The starting design is a 113-residue nanobody that sits against a DUF6985 domain-containing protein from Bacillota, using both its CDR loops and part of its framework. Nothing here is measured experimentally: structures and binding effects alike are computational predictions.

Target sequence, possibly one domain of the protein: MNKQKIKIWGRSFDLPVMIKEYDNNGATDVQKDACSKMGDGSILWDSSKDGVEKYIIKNGLKENGIKEVDNIFKYVMPKSIYIPQTSKRTVGILCDYKFDKEHGLAIVFENEKYKKVGLEDIII

Starting binder: EVQLVESGGGVVQPGGSLRLSCVASRIIFGLNFMAWYRQTPGNQRDWLATIFPGDYKRYADSVKGRFTVSRDNAKNTVYLQMNSLRPEDTALYYCRDLINNYWGQGTLVTVSS

The predicted pose of the binder on its target:
């Protein structure tokens, strides 16, 4: 099982990498490029922090009177990396999500830039 | 088009076990994101478990420790092993392909003395 080491929001993880393949043709060149450019540097992954915190506040904490995230890992725990078969180099970090265990949370990066965050159906 | 077919339901006594199977009608590469749900009359479908590529699995609190999801890619099949069954586990059980959003027709599990 292929794993990728990342550092995100001050913690290191060794996450399994899941590559979506529809047929027996294996990974596409776009997917292979996404893997090769992923790297273990923290700058790309950390760029997601503000977006994820805003999402958590809006969708999980605000109704409970909480307006700040003191420890993001109380709510979102990275578990795996997913690479869909798309026209752009796309990487998703799939996370356990305190407020929706069924759907989880996906942090989406396109062409090595943070793009969006949402429930996992936004990328799978 | 892929069709999902659940099987293995039946009548079992409390404390018993059943293994449900979910077979795709065609071989599909990577039963990557498969989930089990159940539904009782008049209620919404309840999520039970999800199996991801690479052996990661996620369970609803109501079944954690009693149910185990697994996969056999050679047989294009996902399983739900249900142990320590209770009367409240009586339901119609569905599998779902989360990527393609296919559902099976369901298999009935009845837990009664």
């Amino acid at each position: 099982m292929n794993k990728q080491k990342i550092k995100i929001w001050g913690r290191s993880f060794d996450l399994p990498v899941m590559i979506k393949e529809y047929d027996n043709n294996g990974a596409t060149d776009v997917q292979k490029d996404a893997c090769s450019k992923m790297g273990d540097g923290s700058i790309l992954w950390d760029s997601s922090k503000d977006g994820v915190e805003k999402y958590i506040i809006k969708n999980g904490l605000k109704e409970n009177g909480i307006k700040e995230v003191d420890n993001i890992f109380k709510y979102v725990m990275p578990k795996s990396i997913y690479i869909p078969q798309t026209s752009k180099r796309t990487v998703g970090i799939l996370c356990d999500y305190k407020f929706d265990k069924e759907h989880g949370l996906a942090i989406v990066f396109e062409n090595e830039k943070y793009k969006k965050v949402g429930l996992e159906d936004i990328i799978i | 088009e892929v069709q999902l077919v659940e099987s293995g339901g039946g009548v079992v006594q409390p404390g018993g076990s059943l293994r449900l199977s979910c077979v795709a009608s065609r071989i599909i590469f990577g039963l990557n994101f498969m989930a089990w749900y159940r539904q009782t009359p008049g209620n919404q479908r309840d999520w039970l478990a999800t199996i991801f590529p690479g052996d990661y699995k996620r369970y609803a609190d109501s079944v954690k420790g009693r149910f185990t999801v697994s996969r056999d890619n050679a047989k294009n099949t996902v399983y739900l092993q249900m142990n320590s069954l209770r009367p409240e586990d009586t339901a119609l059980y569905y599998c779902r392909d989360l990527i393609n959003n296919y559902w099976g027709q369901g298999t009935l599990v009845t837990v009664s003395s």

Numbering is sequential along each chain and follows no antibody scheme. The binder's Phe33, Phe52 and Pro53 cover a hydrophobic patch formed by target Met18, Tyr82, Leu94 and Ile124. Binder Tyr56 and Arg58 meet target Asp96, and Arg58 also reaches Glu120. Framework residues Tyr37, Trp47 and Asp61 hold the target loop bearing Lys101 and Glu102, while binder Phe29 and Ile99 touch the stretch from Lys20 to Asp23. Each mutant is built on the running best, initially this design, and compared with it.

We begin with F29H+N100V. In CDR1, Phe29 rests against target Asp23, while Asn100 in CDR3 has no regular partner. The pair likely disfavors complex formation. The mutant cannot be placed reliably on the target, so we have no new contacts to read and cannot blame either substitution alone.

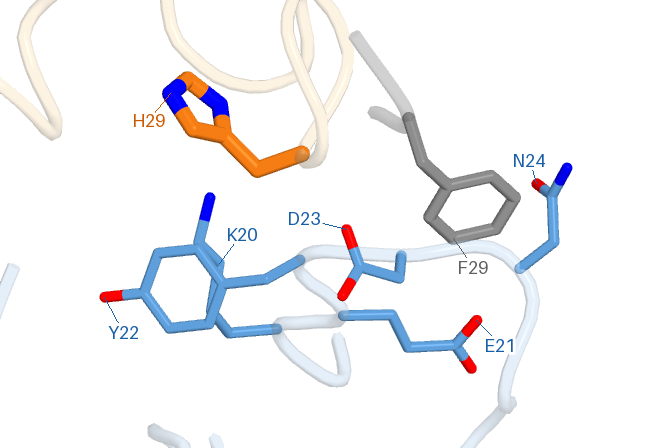
F29H is laid onto the earlier pose near target Tyr22 and Asp23, with the old side chain gray, the new one orange and target residues blue. These views use one predicted model apiece and draw its polar contacts as dashes; the discussion ignores those that don't recur across predictions.

N32S shortens a CDR1 side chain that only grazes target Lys20. The binder is now predicted to bind less readily. Its placement is uncertain, but serine may be too short to offer the lysine a useful hydrogen bond acceptor.

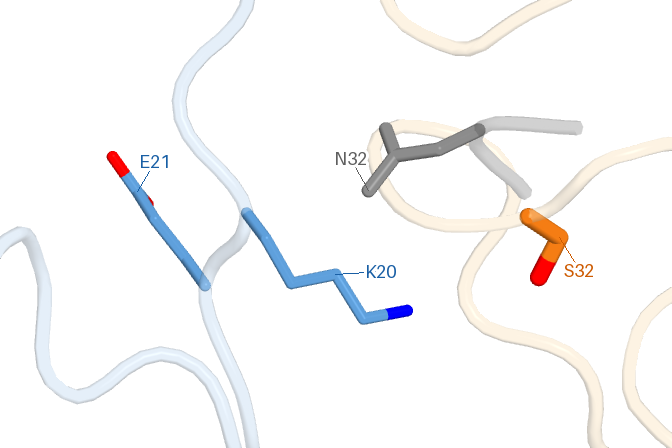
N32S is shown with target Lys20 and Glu21.

F52Y+Y56F adds one hydroxyl to CDR2 and removes another. Phe52 lies against target Leu94, and Tyr56 leans on Lys79 while hydrogen bonding to Asp96. As a result of the pair, predicted affinity is neither gained nor lost. Tyr52 contacts target Met18, Leu94 and Glu120 and hydrogen bonds to the glutamate, whereas Phe56 keeps only Lys79. One bond may compensate for the other, and we keep the starting design.

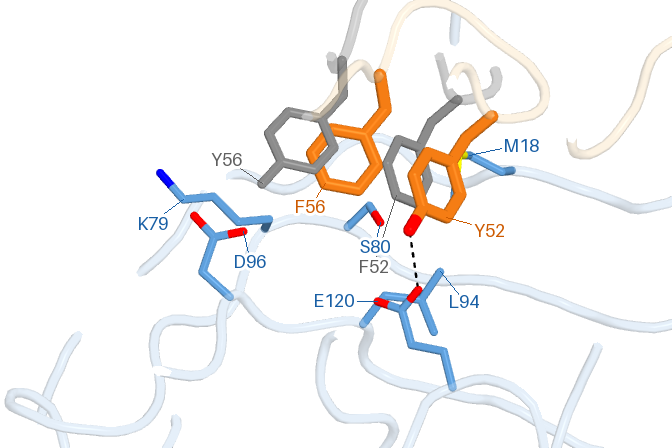
F52Y+Y56F appears with target Met18, Lys79, Leu94, Asp96 and Glu120.

In G54Q+R58T, the original glycine brushes target Met1, and the arginine makes salt bridges with Asp96 and Glu120 plus a hydrogen bond to the Glu102 backbone. Checked in silico, this looks like a major downgrade. No dependable pose emerges. Threonine lacks arginine's reach and charge, a plausible cause, though replacing the flexible glycine could also cost something.

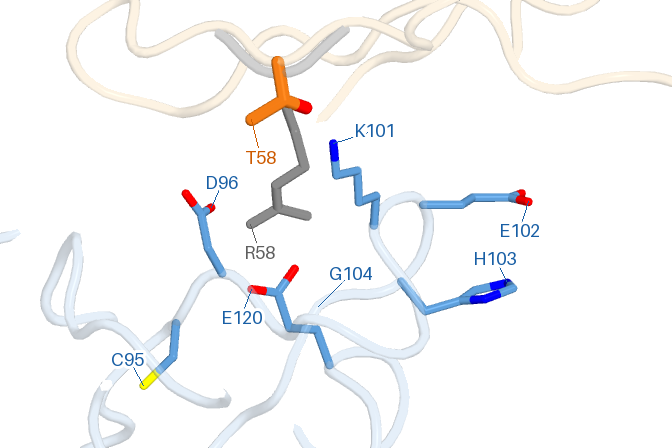
R58T is laid onto the earlier pose among target Asp96, Glu102 and Glu120.

R58G removes that same salt-bridging side chain and leaves Gly54 alone. It likely disfavors complex formation strongly. Again the binder has no convincing placement. Losing Arg58 is thus enough for a large penalty, probably because its guanidinium group ties together two carboxylates and the target backbone.

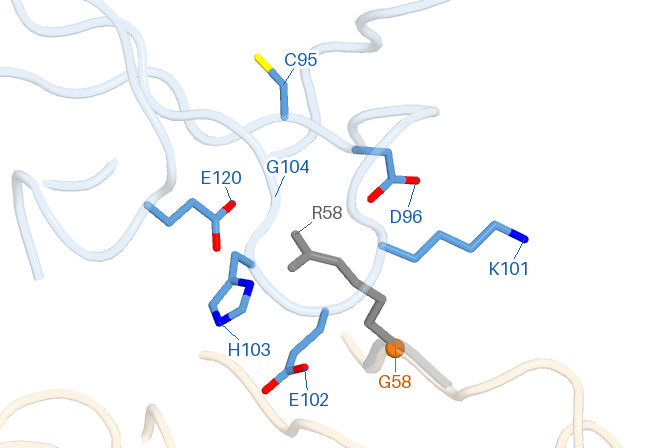
R58G is overlaid on the earlier pose beside target Asp96, Glu102 and Glu120.

I99P replaces a CDR3 isoleucine that lies against target Lys20. The binder is now expected to bind more readily. Pro99 only skims target Ile124, while binder Phe29 picks up Met18. So little direct contact hardly explains the gain, but proline restricts the backbone and may hold the loop in a useful shape. This mutant becomes the running best.

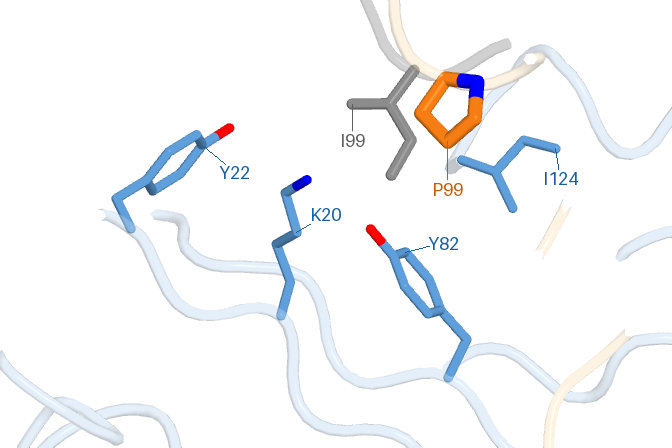
I99P is shown with target Lys20, Tyr22, Tyr82 and Ile124.

F29G+Y56S removes two rings: Phe29, now on target Met18, and Tyr56, which contacts Lys79 and hydrogen bonds to Asp96. As a result, predicted affinity is lost. Gly29 has no lasting contact, Ser56 scarcely reaches Lys79, and binder Phe33 loses target Tyr82. New contacts elsewhere, including those from binder Pro99 and Asn100 to target Lys20, apparently do not make up the difference. Both rings stay.

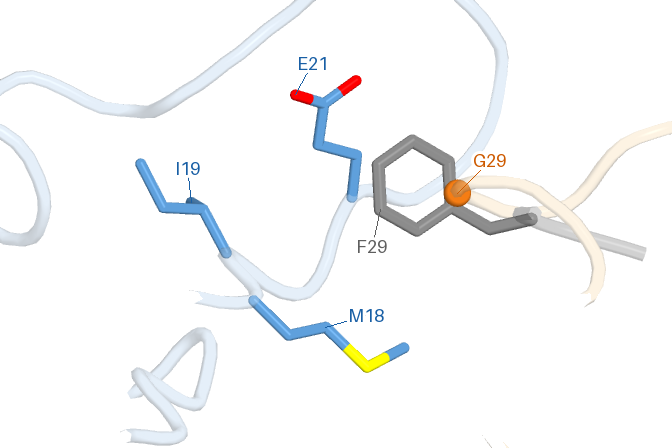
F29G is shown near target Met18, Ile19 and Glu21.

F33V+P53M redistributes bulk over the hydrophobic patch, where Phe33 touches target Met18, Tyr82, Leu94 and Ile124, and Pro53 touches Met18. In silico, it looks like an upgrade. The pose shifts: Val33 keeps only Ile124, and Met53 spans Met18 and Tyr82. Binder Phe52 gains packing against target Met18 and Leu94, and binder Tyr56 against Ser80, while binder Phe29 and Asn32 leave Met18. Flexible methionine may let CDR2 settle more closely onto the patch, although the pair does not separate the two effects. We carry both substitutions forward.

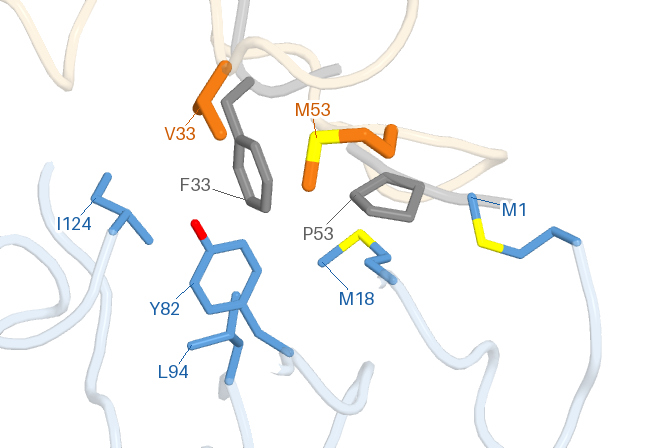
F33V+P53M appears with target Met18, Tyr82, Leu94 and Ile124.

F29S+G54S changes two residues at the margins, with Phe29 now just brushing target Asn24 and Gly54 brushing Met1. The pair likely disfavors complex formation by a wide margin. Ser29 finds no steady partner, and Ser54 makes a backbone hydrogen bond with target Lys20. Binder Met53 loses Tyr82, and Arg58 loses the Glu102 backbone while gaining a salt bridge to Asp96. Perhaps CDR2 needs a backbone shape that glycine adopts most easily. The running best is unchanged.

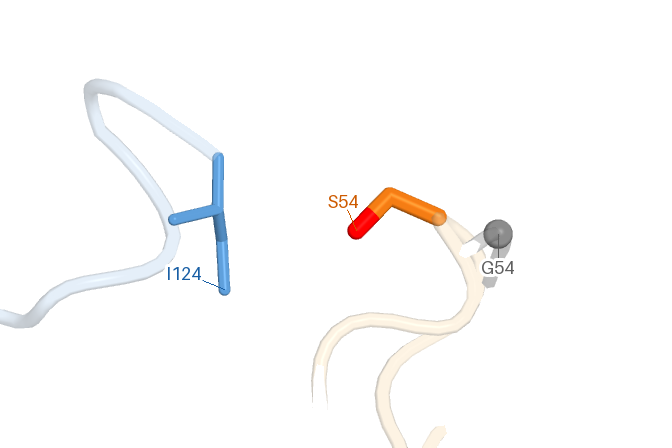
G54S is shown with target Ile124, the old binder laid onto the new pose.

R58L puts a hydrocarbon side chain in place of the arginine, which in the running best pairs with target Glu120 and hydrogen bonds to the backbone of Lys101 and Glu102. The binder is now predicted to bind far less readily. No trustworthy pose is found. Leucine offers bulk without charge or side-chain hydrogen bonds, which suggests that filling this space is not enough.

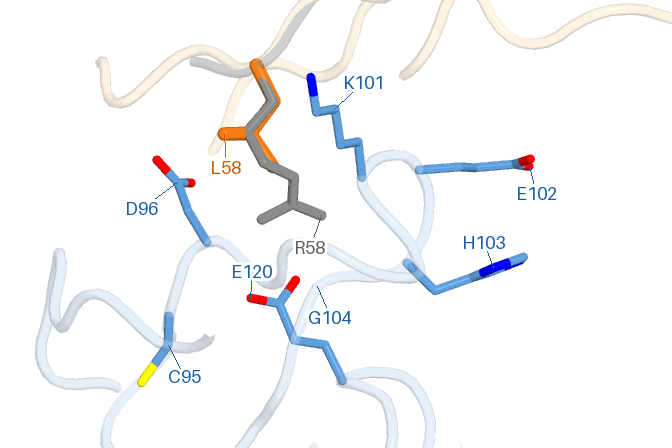
R58L is laid onto the earlier pose near target Lys101, Glu102 and Glu120.

V33F restores the original ring where valine touches only target Ile124. Computed affinity is neither gained nor lost as a result. Phe33 again reaches all four patch residues. Binder Arg58 trades the Lys101 backbone for a salt bridge with Asp96, and Tyr56 loses target Ser80. More contacts need not mean a better design. The tie also suggests that Met53 supplies the earlier gain from F33V+P53M. Val33 stays.

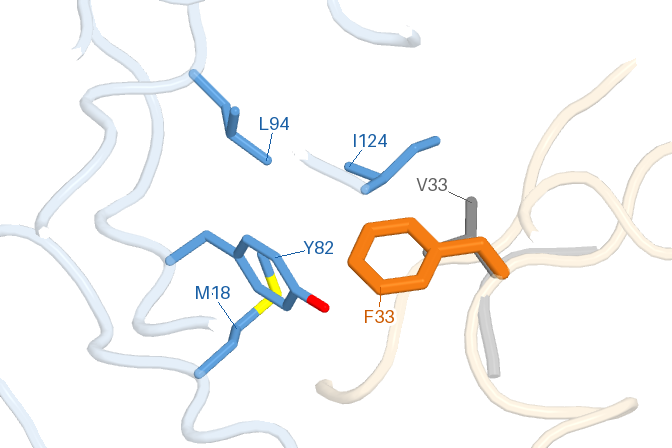
V33F is shown against target Met18, Tyr82, Leu94 and Ile124.

L31R+R58Y replaces a CDR1 leucine resting on target Glu21, along with the arginine that holds Glu120 and the Lys101 and Glu102 backbone. Checked computationally, it looks like a severe downgrade. The new contacts cannot be assigned with confidence. Tyrosine can donate a hydrogen bond but cannot replace a salt bridge, and an arginine elsewhere seems to be no substitute, though its own effect is unknown.

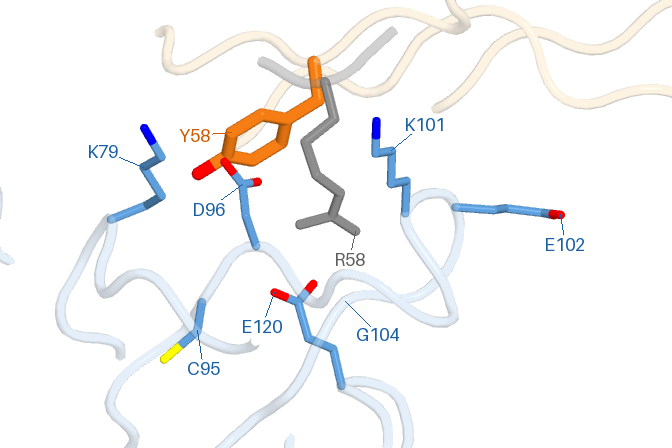
R58Y appears with target Asp96, Lys101, Glu102 and Glu120.

R58H puts an imidazole in place of the group that holds the same glutamate and backbone. It likely disfavors complex formation heavily. The pose is again unresolved. Histidine is shorter and mostly neutral at physiological pH, so all the replacements at 58 fit one inference: the site needs length, positive charge and several hydrogen bond donors.

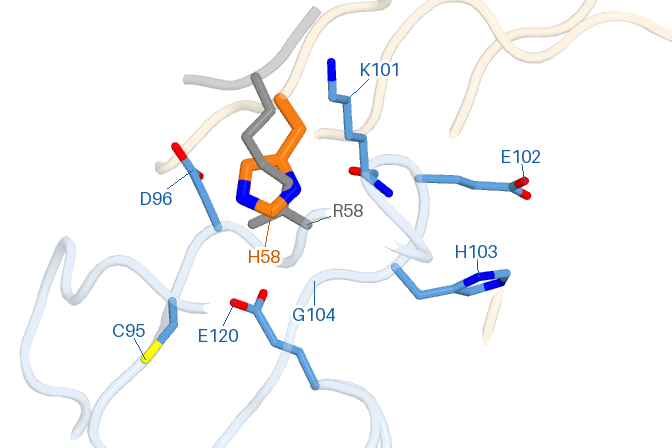
R58H is shown among target Asp96, Lys101, Glu102 and Glu120.

L31P+M53E alters the leucine on target Glu21 and the methionine on Met18 and Tyr82. The modelled binder binds about as before. Pro31 makes a backbone hydrogen bond with target Lys20, and Glu53 forms a salt bridge with Lys20 and a hydrogen bond to Tyr82. Binder Tyr56 and Leu98 add packing against Met18 and Ile124, respectively. Position 53 seems to lie at the patch's edge, where polar contacts can replace hydrophobic ones, at least alongside Pro31. Neither substitution is kept.

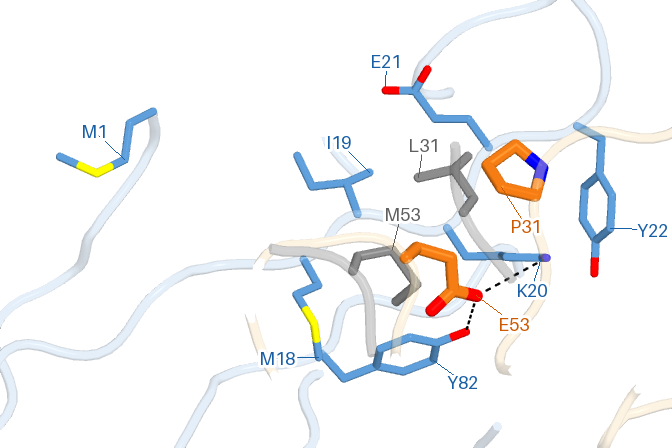
L31P+M53E appears with target Met18, Lys20, Glu21 and Tyr82.

In F52M+L98A, the original phenylalanine contacts target Met18, Leu94 and Glu120, while the CDR3 leucine lightly touches Ile124. With these substitutions, predicted affinity is lost. Met52 retains only Met18, Ala98 makes no consistent contact, and binder Tyr56 slips off target Ser80. A broad ring probably covers this surface better than a narrow chain, though trimming Leu98 may contribute.

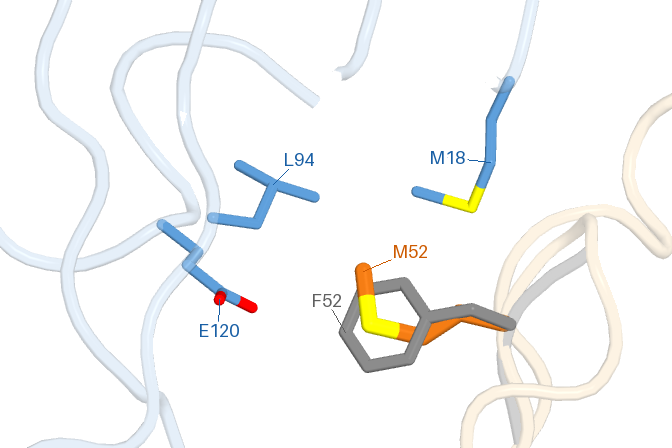
F52M is shown with target Met18, Leu94 and Glu120.

I28H+N32D changes two CDR1 residues: Ile28 has no stable target contact, and Asn32 now hydrogen bonds to target Lys20. Checked in silico, this looks like an upgrade. Asp32 forms a salt bridge with Lys20, binder Phe29 settles against target Tyr22, and His28 still has no steady partner. Aspartate adds a complementary charge with almost no change in shape, an appealing explanation, but an indirect effect of histidine remains possible. Both join the running best.

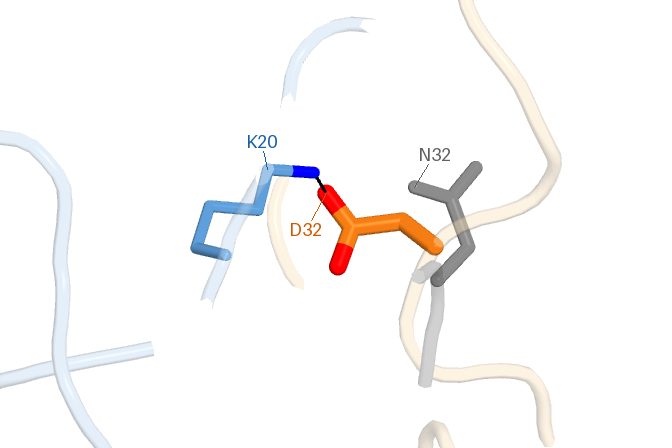
N32D is shown beside target Lys20.

H28I+V33F returns two positions to their starting residues. His28 has no persistent contact, and Val33 sits on target Ile124. The pair likely disfavors complex formation. Ile28 makes no steady contact either, Phe33 touches Tyr82 and Ile124, and binder Phe52 and Met53 gain packing, so the contacts do not explain the loss. Since V33F alone is neutral in the earlier background, His28 may matter indirectly.

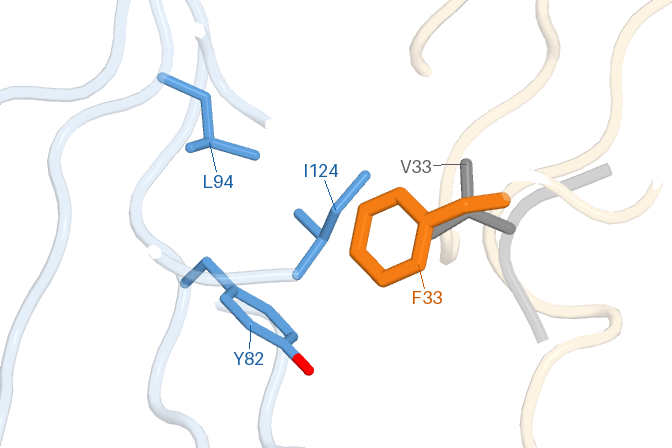
V33F appears with target Tyr82, Leu94 and Ile124.

F29S+V33F removes the ring lying on target Tyr22 and enlarges the valine on Ile124. The binder is predicted to bind much as before. Ser29 still touches Tyr22 and adds a hydrogen bond to target Lys20, while Phe33 contacts Tyr82 and Ile124. These gains may offset the lost ring. Tolerance of this pair also points toward G54S and H28I as the costly partners in the earlier mutants, although the backgrounds are not identical. We leave the running best as it is.

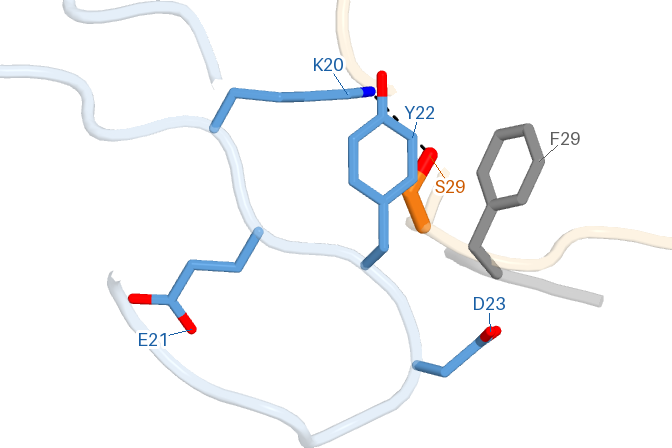
F29S is shown near target Lys20 and Tyr22.

H28I+D32E replaces the histidine, which has no regular partner, and lengthens the aspartate paired with target Lys20. As a result, computed affinity is lost. Glu32 keeps the salt bridge and also lies against the lysine, while Ile28 stays without steady contact. The longer acid may be harder to hold in place, but both mutants carrying H28I fare worse, so losing histidine is at least as plausible a cause.

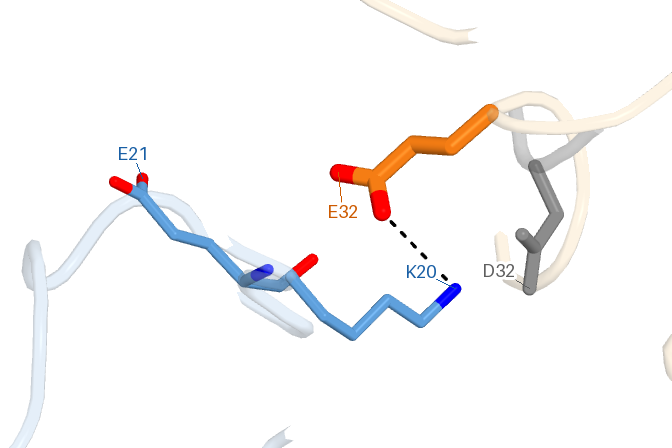
D32E is shown with target Lys20 and Glu21.

The best design overall is I28H+N32D+F33V+P53M+I99P. It is predicted to bind far better than the starting design, and its interface is modelled with confidence.

Final binder: EVQLVESGGGVVQPGGSLRLSCVASRIHFGLDVMAWYRQTPGNQRDWLATIFMGDYKRYADSVKGRFTVSRDNAKNTVYLQMNSLRPEDTALYYCRDLPNNYWGQGTLVTVSS

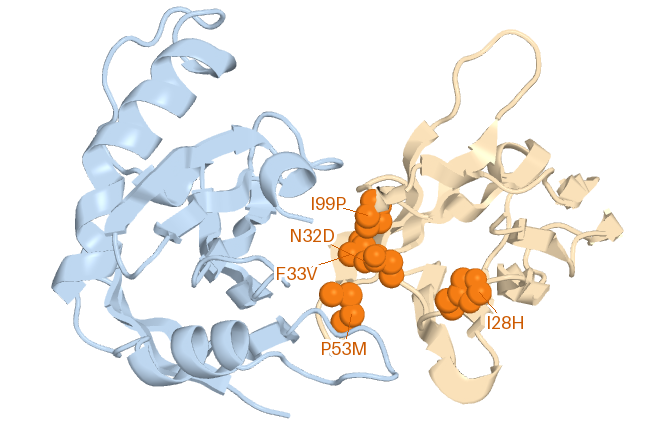
The whole final complex shows the target in pale blue and the binder in pale orange, with side chains that differ from the start as orange spheres.

What does this target want from a binder? Above all, the predictions favor arginine at binder position 58, reaching target Glu120 and the backbone of Lys101 and Glu102. Every mutant that replaces it fares far worse. Framework Tyr37, Trp47 and Asp61 hold the same target loop in the starting and final designs, though no substitution tests them.

Across the target's strands, the predictions favor aromatic side chains at binder positions 52 and 56, the first over Met18 and Leu94 and the second against Lys79. Methionine suits position 53 beside target Tyr82, with glutamate a comparable option when paired with Pro31. Position 33 can cover target Ile124 with either valine or phenylalanine. At the rim, the favored residues are proline at 99 and an aspartate at 32 facing target Lys20, together with His28, whose apparent benefit no direct contact explains.

The predictions argue against replacing Arg58 or shortening position 32 to serine. Less certainly, because the evidence comes from paired substitutions, they also argue against stripping the rings from positions 52 and 56, giving Gly54 a side chain, or returning position 28 to isoleucine.